# Shaping a nanobody against a bacterial RNA-binding protein

The target, an RNA-binding protein from Pseudomonadota: MKRKFLALSIVAPSGQRIAQGMKTLEVRSWHPEQLPLKDLLLVENKNFLNHDADEEQGVAVALVDVESVHVWQRNEVEAACASYWAEGYFAWQLSNVRPIKNRVEVPAKRKIYLIEMDHA

The starting binder, a 125-residue nanobody: EVQLVESGGGVVQPGGSLRLSCAASGFTFSDYDMSWVRQAPGKGPEWVSSIWDDGGRKLYADSVKGRFTISRDNSKNTLYLQMNSLRPEDTALYYCARDSDYDISQFEEWFRKHSSQGTLVTVSS

The predicted pose of the binder on its target:
């Protein structure tokens, strides 16, 4: 019934872009320390979280796997749904995207964090 | 309450140098990564450079790498951008902003929420 998930928050509408298959790379200036990540819960929220203690209510939008990470390349701008390319970013290769269709409210926090969620 | 005030802009010939400053108040400056963003007339915002809260990691857009240097002085709550070998295409309003942990696709939304008055840099002969 309740299960623990690793989670990543993402500001709307980028979580829905992943859920819909439009955004196939997650691109951040940092990357997970352990790979692969299986069943990473994407939590979509409204506001950028600036401080480690920042938290707000979000919505679970998808489960994804992160198979690998590589240095983000110039020809990958469209896959990341980005406006331009910049040096110093890491592309997280997303796979096995499983959209969550029912509204499930969960906390959004910074970086990768642990959450418990009912997953029917 | 949160205030970011940019200064140091001006008119300079190609090949010249400018140093921009960003004075921060109303928050604990040393807790935040910071960024410089620029917007040329009639164009969308362009990320320029970012620096970690402790100054440890610095990132640059390809268009400015090797010419611009970001730095910070946490004791003075001030962010800097040293701009050398300036080109006409560097002409823009330059803004500083508190960085956030965001996916790269969210840059324009992030900038719109965090932008201020900026400081104008004009590079022309």
């Amino acid at each position: 019934m309740k299960r623990k998930f690793l989670a990543l928050s993402i500001v709307a509408p980028s979580g829905q872009r992943i859920a819909q298959g439009m955004k196939t790379l997650e691109v951040r200036s940092w990357h997970p320390e352990q790979l692969p990540l299986k069943d990473l819960l994407l939590v979509e929220n409204k506001n950028f979280l600036n401080h480690d203690a920042d938290e707000e209510q979000g919505v679970a939008v998808a489960l994804v796997d992160v198979e690998s990470v590589h240095v983000w390349q110039r020809n990958e701008v469209e896959a990341a749904c980005a406006s331009y390319w910049a040096e110093g970013y890491f592309a997280w290769q997303l796979s096995n995207v499983r959209p969550i269709k029912n509204r499930v409210e969960v906390p959004a926090k910074r970086k990768i964090y642990l959450i418990e969620m009912d997953h029917a | 309450e949160v205030q970011l005030v940019e200064s140091g802009g001006g008119v300079v010939q190609p090949g010249g140098s400018l140093r921009l400053s960003c004075a921060a108040s109303g928050f604990t400056f040393s807790d935040y990564d910071m960024s410089w963003v620029r917007q040329a007339p009639g164009k969308g915002p362009e990320w320029v450079s970012s620096i970690w809260d402790d100054g440890g990691r610095k990132l640059y857009a390809d268009s400015v790498k090797g010419r611009f240097t970001i730095s910070r002085d946490n004791s003075k709550n001030t962010l800097y951008l040293q701009m050398n070998s300036l080109r006409p295409e560097d002409t823009a309003l330059y803004y500083c902003a508190r960085d956030s942990d965001y996916d790269i696709s969210q840059f324009e939304e992030w900038f719109r929420k965090h932008s201020s008055q900026g400081t104008l840099v004009t590079v022309s002969s």

The site combined strands, loops and a little helix. It offered aromatic surfaces at target Phe48, Tyr84 and Tyr89, an accessible strand backbone at Val27, and charges including Lys23, Glu26 and Arg28. The nanobody engaged it mainly through its third complementarity-determining region (CDR3), with help from the framework. Numbering here is sequential along each chain and follows no antibody scheme.

Nothing was assayed: all structures and effects on binding were predicted by a model. Each candidate was built on the best design so far, called the baseline, and compared with it.

## 1. D101M

Predicted binding after D101M was weaker. In CDR3, Asp101 had formed a salt bridge with target Arg28 and hydrogen bonds to Trp30 and the Lys111 backbone. Methionine is uncharged and a poor hydrogen-bond partner, so it probably suited this basic patch less well. The candidate could not be placed reliably on the target, and Asp101 stayed.

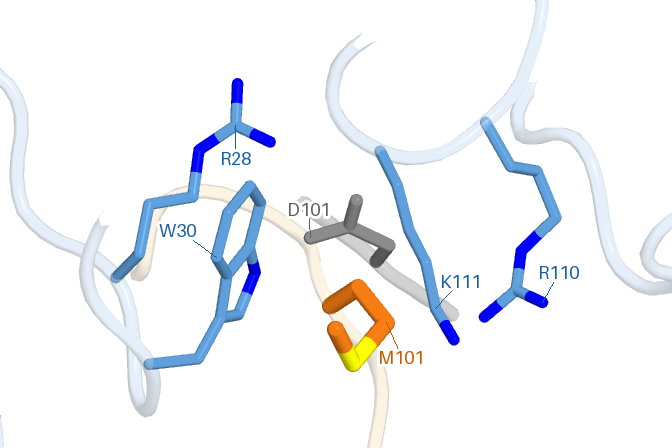
D101M beside target Arg28, Trp30, Arg110 and Lys111, with the old side chain gray, the new one orange and target residues blue. Each close-up shows one of several predicted models, with close polar atoms joined by dashes; the text counts only contacts that most of the models share.

## 2. Q106F

With Q106F, the binder was predicted to hold the target less firmly. Gln106, midway along CDR3, had rested against target Val11, Ser14 and Phe48. No dependable binding mode emerged for the candidate, but a rigid, nonpolar ring may have been too bulky there. The baseline was unchanged.

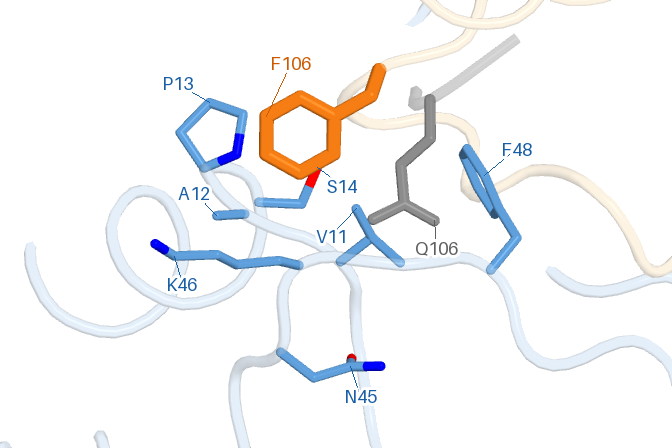
Q106F, overlaid on the earlier design's pose, near target Val11, Ser14 and Phe48.

## 3. Y102F

In the Y102F variant, modelled recognition of the target was about the same. Either ring lay against target Phe48, suggesting that this contact did not need the hydroxyl. Nearby, binder Ser105 switched its hydrogen bond from target Ser14 to Lys23. With no clear gain, Tyr102 was retained.

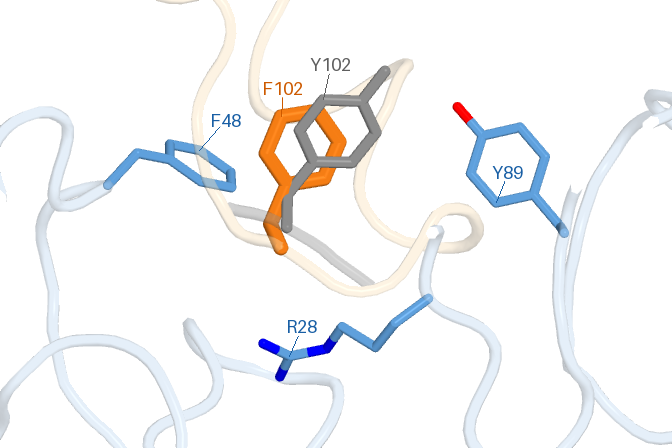
Y102F with target Arg28, Phe48 and Tyr89.

## 4. Q106N

The predicted effect of Q106N was that binding became much stronger. Asparagine kept the packing against target Val11 and Phe48 and added hydrogen bonds to the Val11 backbone and to Ser14. Being one methylene shorter than glutamine, it apparently set the same amide group at a better distance from these partners.

Elsewhere, binder Val2, Trp47 and Leu59 gained contacts with target Asn50, Trp85 and Glu87, respectively, while binder Ser100 lost its hydrogen bond to Asn50. This candidate became the baseline.

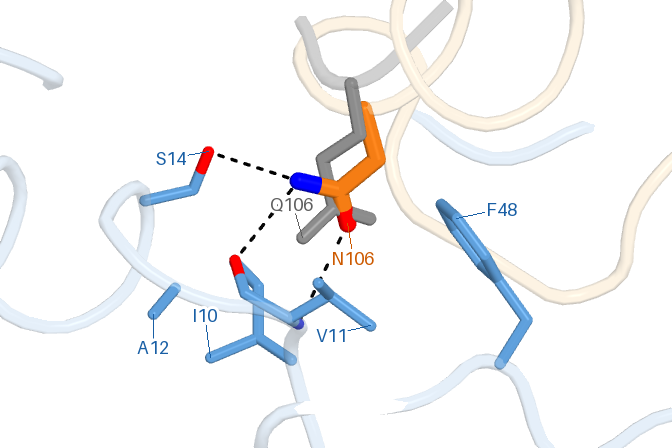
Q106N among target Ile10, Val11, Ser14 and Phe48.

## 5. S105A

Binding after S105A was computed to be weaker. Binder Ser105 had hydrogen-bonded to target Ser14 and touched Cys81, and alanine kept only the Cys81 contact. Neighbouring binder Ile104 also lost contact with target Ala82. In this baseline, the losses seemingly outweighed a salt bridge gained between binder Asp62 and target Arg74. The candidate was set aside.

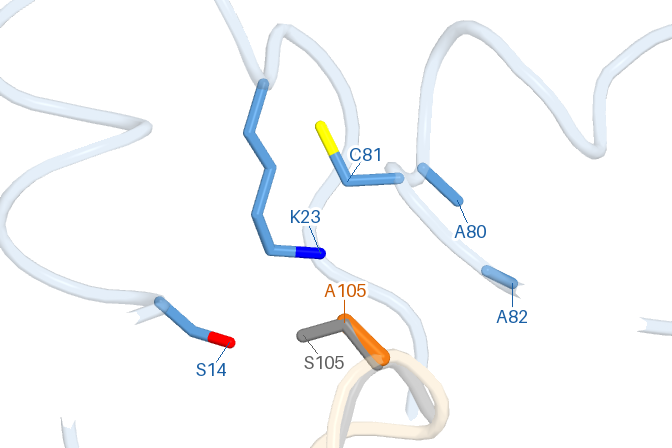
S105A near target Ser14, Lys23, Cys81 and Ala82.

## 6. S105F

With S105F, the binder was expected to hold the target far less firmly. A large ring replaced the small serine beside target Ser14 and Cys81, and the position of the binder became uncertain. Crowding was a plausible cause. The baseline stood.

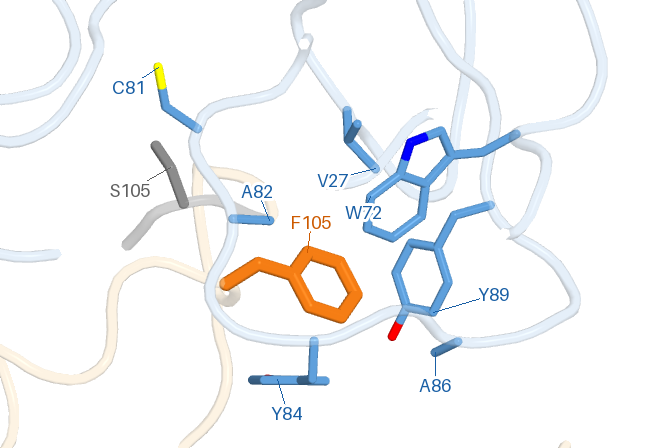
S105F with target Val27, Trp72, Cys81 and Tyr84.

## 7. Y102V, D103R and N106V

In the variant carrying Y102V, D103R and N106V, predicted recognition was far poorer. Binder Asp103 had paired with target Lys23, and arginine reversed its charge. The valines removed the ring that met target Phe48 and the amide suited to target Val11 and Ser14. Any of these could have mattered, and there was no trustworthy complex to inspect. None was kept.

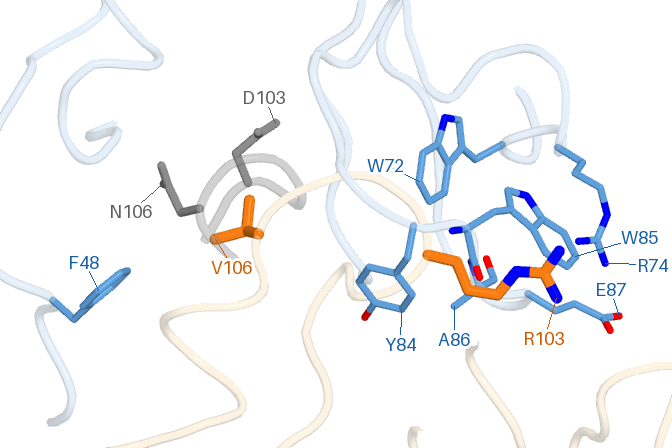
D103R and N106V, overlaid on the earlier design's pose, with target Phe48, Trp72, Tyr84 and Glu87.

## 8. S105A, N106Q and E109L

The expected effect of S105A, N106Q and E109L together was much weaker binding. In the binder, Ala105 lacked the hydrogen bond to target Ser14, while Gln106 still bonded to Ser14 but no longer to the Val11 backbone. Leu109 leaned on target Phe48 as glutamate had. Undoing the favourable Q106N probably contributed, although its share was not isolated here. All were discarded.

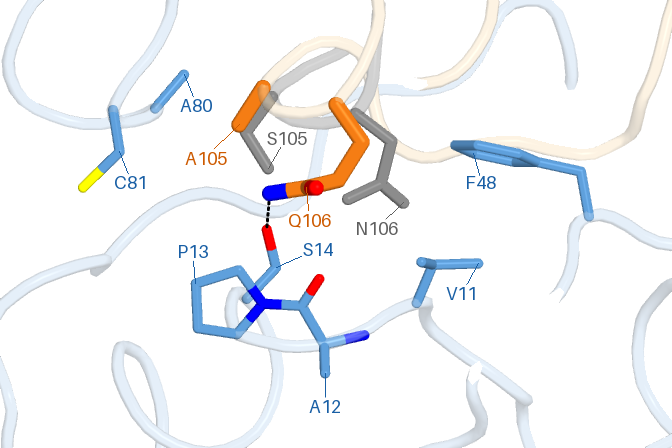
N106Q and S105A near target Val11, Ser14, Phe48 and Cys81.

## 9. W110D

Modelled binding after W110D was far weaker. Trp110, late in CDR3, had packed against target Phe48. A short, charged aspartate is poorly suited to covering a hydrophobic ring, which may explain why no convincing complex formed. Trp110 remained.

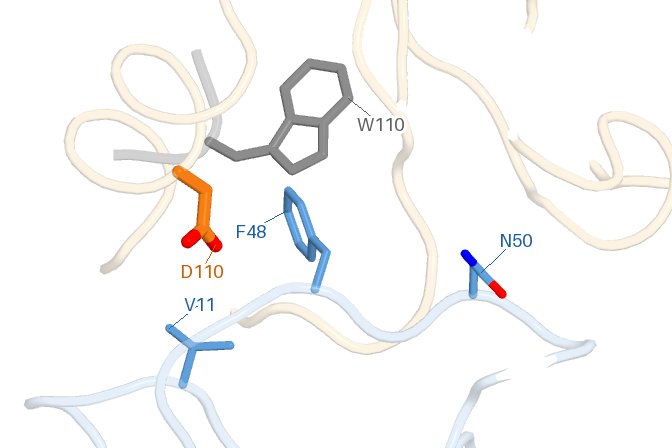
W110D with target Val11, Phe48 and Asn50.

## 10. N106W

With N106W, the binder's predicted hold on the target was much looser, and its placement was unreliable. Tryptophan probably could not fit where Asn106 had bonded to target Val11 and Ser14. Together with Q106F, this suggested that the position disfavoured aromatic bulk despite the nearby target Phe48. Asparagine stayed.

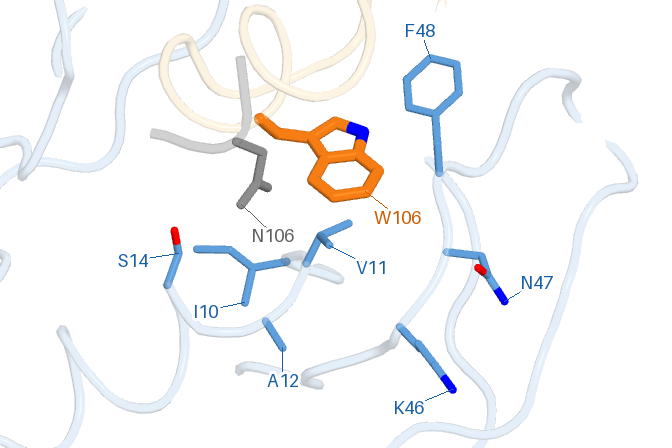
N106W among target Val11, Ser14, Lys46 and Phe48.

## 11. F107I

In the F107I variant, computed recognition was far poorer. Binder Phe107 had lain against target Tyr84, whereas the candidate had no well-defined binding mode. Isoleucine is also hydrophobic, so the flat shape or longer reach of the ring was probably what mattered. Phe107 was kept.

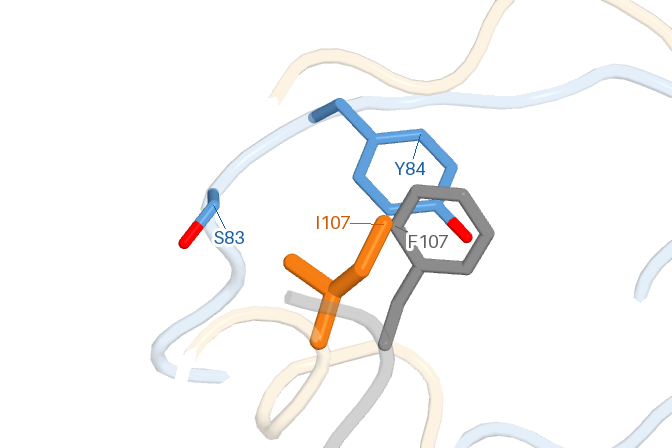
F107I beside target Ser83 and Tyr84.

## 12. Y32D, R98H and D99H

The modelled effect of Y32D, R98H and D99H was that binding became much weaker. Tyr32 in CDR1 and Arg98 at the base of CDR3 had only grazed target Asn50. Their replacements offered little: Asp32 made no lasting contact, and His98 brushed target His51. At binder position 99, a hydrogen bond to target Ser29 gave way to packing against Tyr89.

Contacts also shifted in the framework, so the substitutions may have altered how the nanobody sat. No single one could be blamed, and none was carried forward.

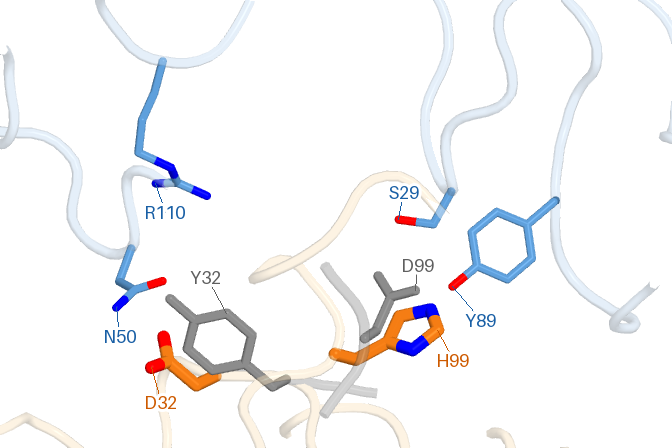
D99H and Y32D with target Ser29, Asn50, Tyr89 and Arg110.

## 13. D103F, S105W and W110A

Binding after D103F, S105W and W110A was predicted to be far weaker. The binder lost the charge that paired with target Lys23, gained bulk beside target Ser14 and Cys81, and gave up a ring that covered target Phe48. No credible complex resulted. This agreed with S105F and W110D, but left the separate cost of D103F unknown. The baseline held.

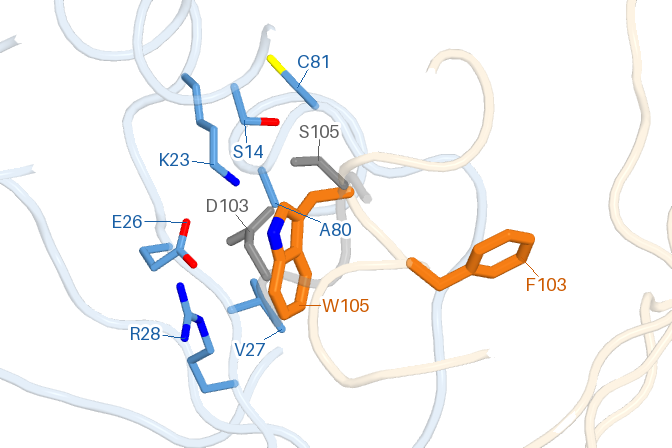
S105W and D103F near target Ser14, Lys23, Glu26 and Cys81.

## 14. R98N, Y102F and K113D

With R98N, Y102F and K113D, the binder was computed to hold the target far less firmly. Its Phe102 still met target Phe48, but Asp113 only skimmed that ring, where Lys113 had packed. Binder Asn98 had no stable partner, and adjacent Asp99 lost its hydrogen bond to target Ser29. Because Y102F had been neutral on an earlier baseline, suspicion fell on the other two substitutions. The set was dropped.

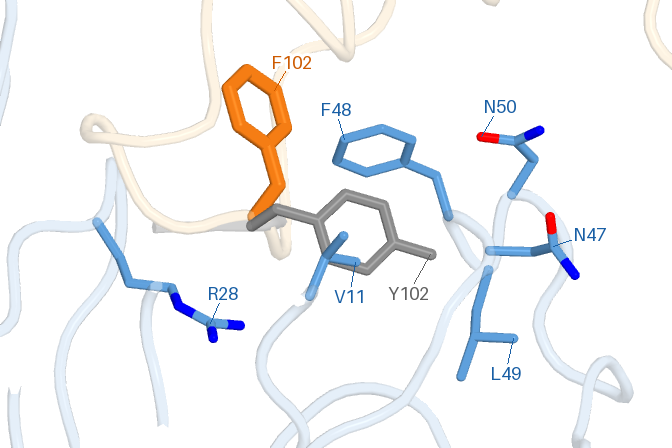
Y102F with target Val11, Arg28, Phe48 and Asn50.

## 15. S105A, R112F and K113Q

In the variant combining S105A, R112F and K113Q, predicted recognition was better. Near the end of CDR3, Gln113 hydrogen-bonded to the backbone of target Lys46 and Phe48 and packed against Asn47 and Phe48. An amide can both donate and accept hydrogen bonds, which suits an exposed loop backbone.

Binder Ala105 touched target Ala82 instead of Ser14 and Cys81, while Phe112, like the arginine before it, made no persistent target contact. Framework Val37 and Pro45 newly reached target Tyr84. Gln113 offered the most visible explanation, though its effect was not isolated. All three substitutions entered the baseline.

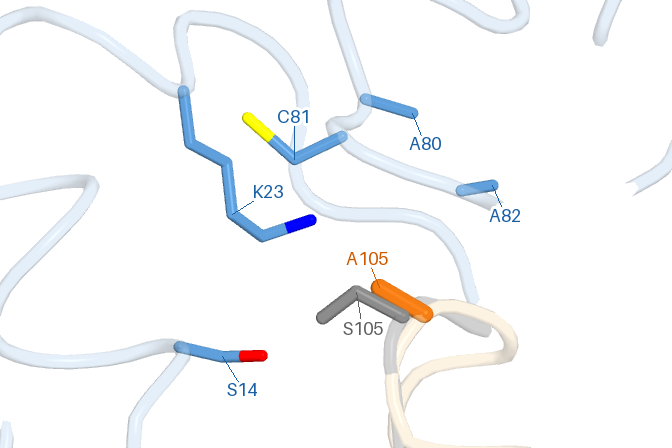
S105A with target Ser14, Ala80, Cys81 and Ala82.

## 16. A105S

The expected effect of A105S was that binding became weaker. Serine regained its hydrogen bond to target Ser14 and its contact with Cys81, but lost alanine's contact with Ala82. Alanine was therefore favoured alongside binder Phe112 and Gln113, although it had been disfavoured without them in candidate 5. A subtly different seating of the loop may have been responsible, but the contacts did not fully explain the reversal. Ala105 stayed.

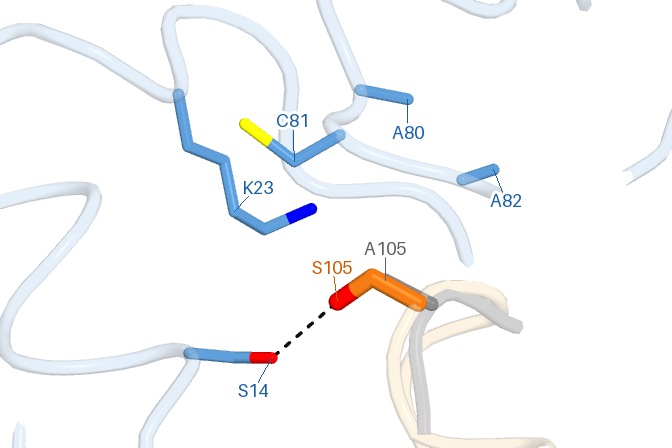
A105S with target Ser14, Lys23, Cys81 and Ala82.

## The resulting design and the target's preferences

The best design overall was candidate 15: EVQLVESGGGVVQPGGSLRLSCAASGFTFSDYDMSWVRQAPGKGPEWVSSIWDDGGRKLYADSVKGRFTISRDNSKNTLYLQMNSLRPEDTALYYCARDSDYDIANFEEWFFQHSSQGTLVTVSS

It carried S105A, Q106N, R112F and K113Q, and was predicted to bind far better than the starting nanobody, with a confidently modelled interface.

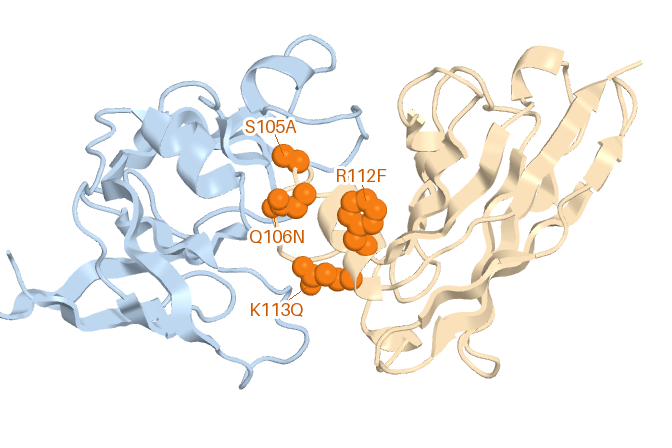
The whole final complex, with the target pale blue, the binder pale orange and the side chains that differ from the start as orange spheres.

The predictions favoured a CDR3 that hydrogen-bonded to the target's backbone. Binder Ile104 paired backbone to backbone with target Val27, Asn106 bonded to target Val11, and Gln113 reached target Lys46 and Phe48. The short amide at position 106 had the clearest support.

They also favoured covering the target's aromatic residues with rings: binder Tyr102 and Trp110 against target Phe48, and binder Phe107 against target Tyr84. Phenylalanine served about as well at 102 in the starting design. Aspartate suited binder position 101, beside the target's basic patch, and probably 103, opposite target Lys23, although 103 was changed only in combinations. Binder position 105 called for a small side chain, with the choice of serine or alanine depending on the rest of the loop.

The changes to avoid in the binder, according to these predictions, were aromatic bulk at 105 or 106, loss of the rings at 107 or 110, and a hydrophobic replacement for Asp101.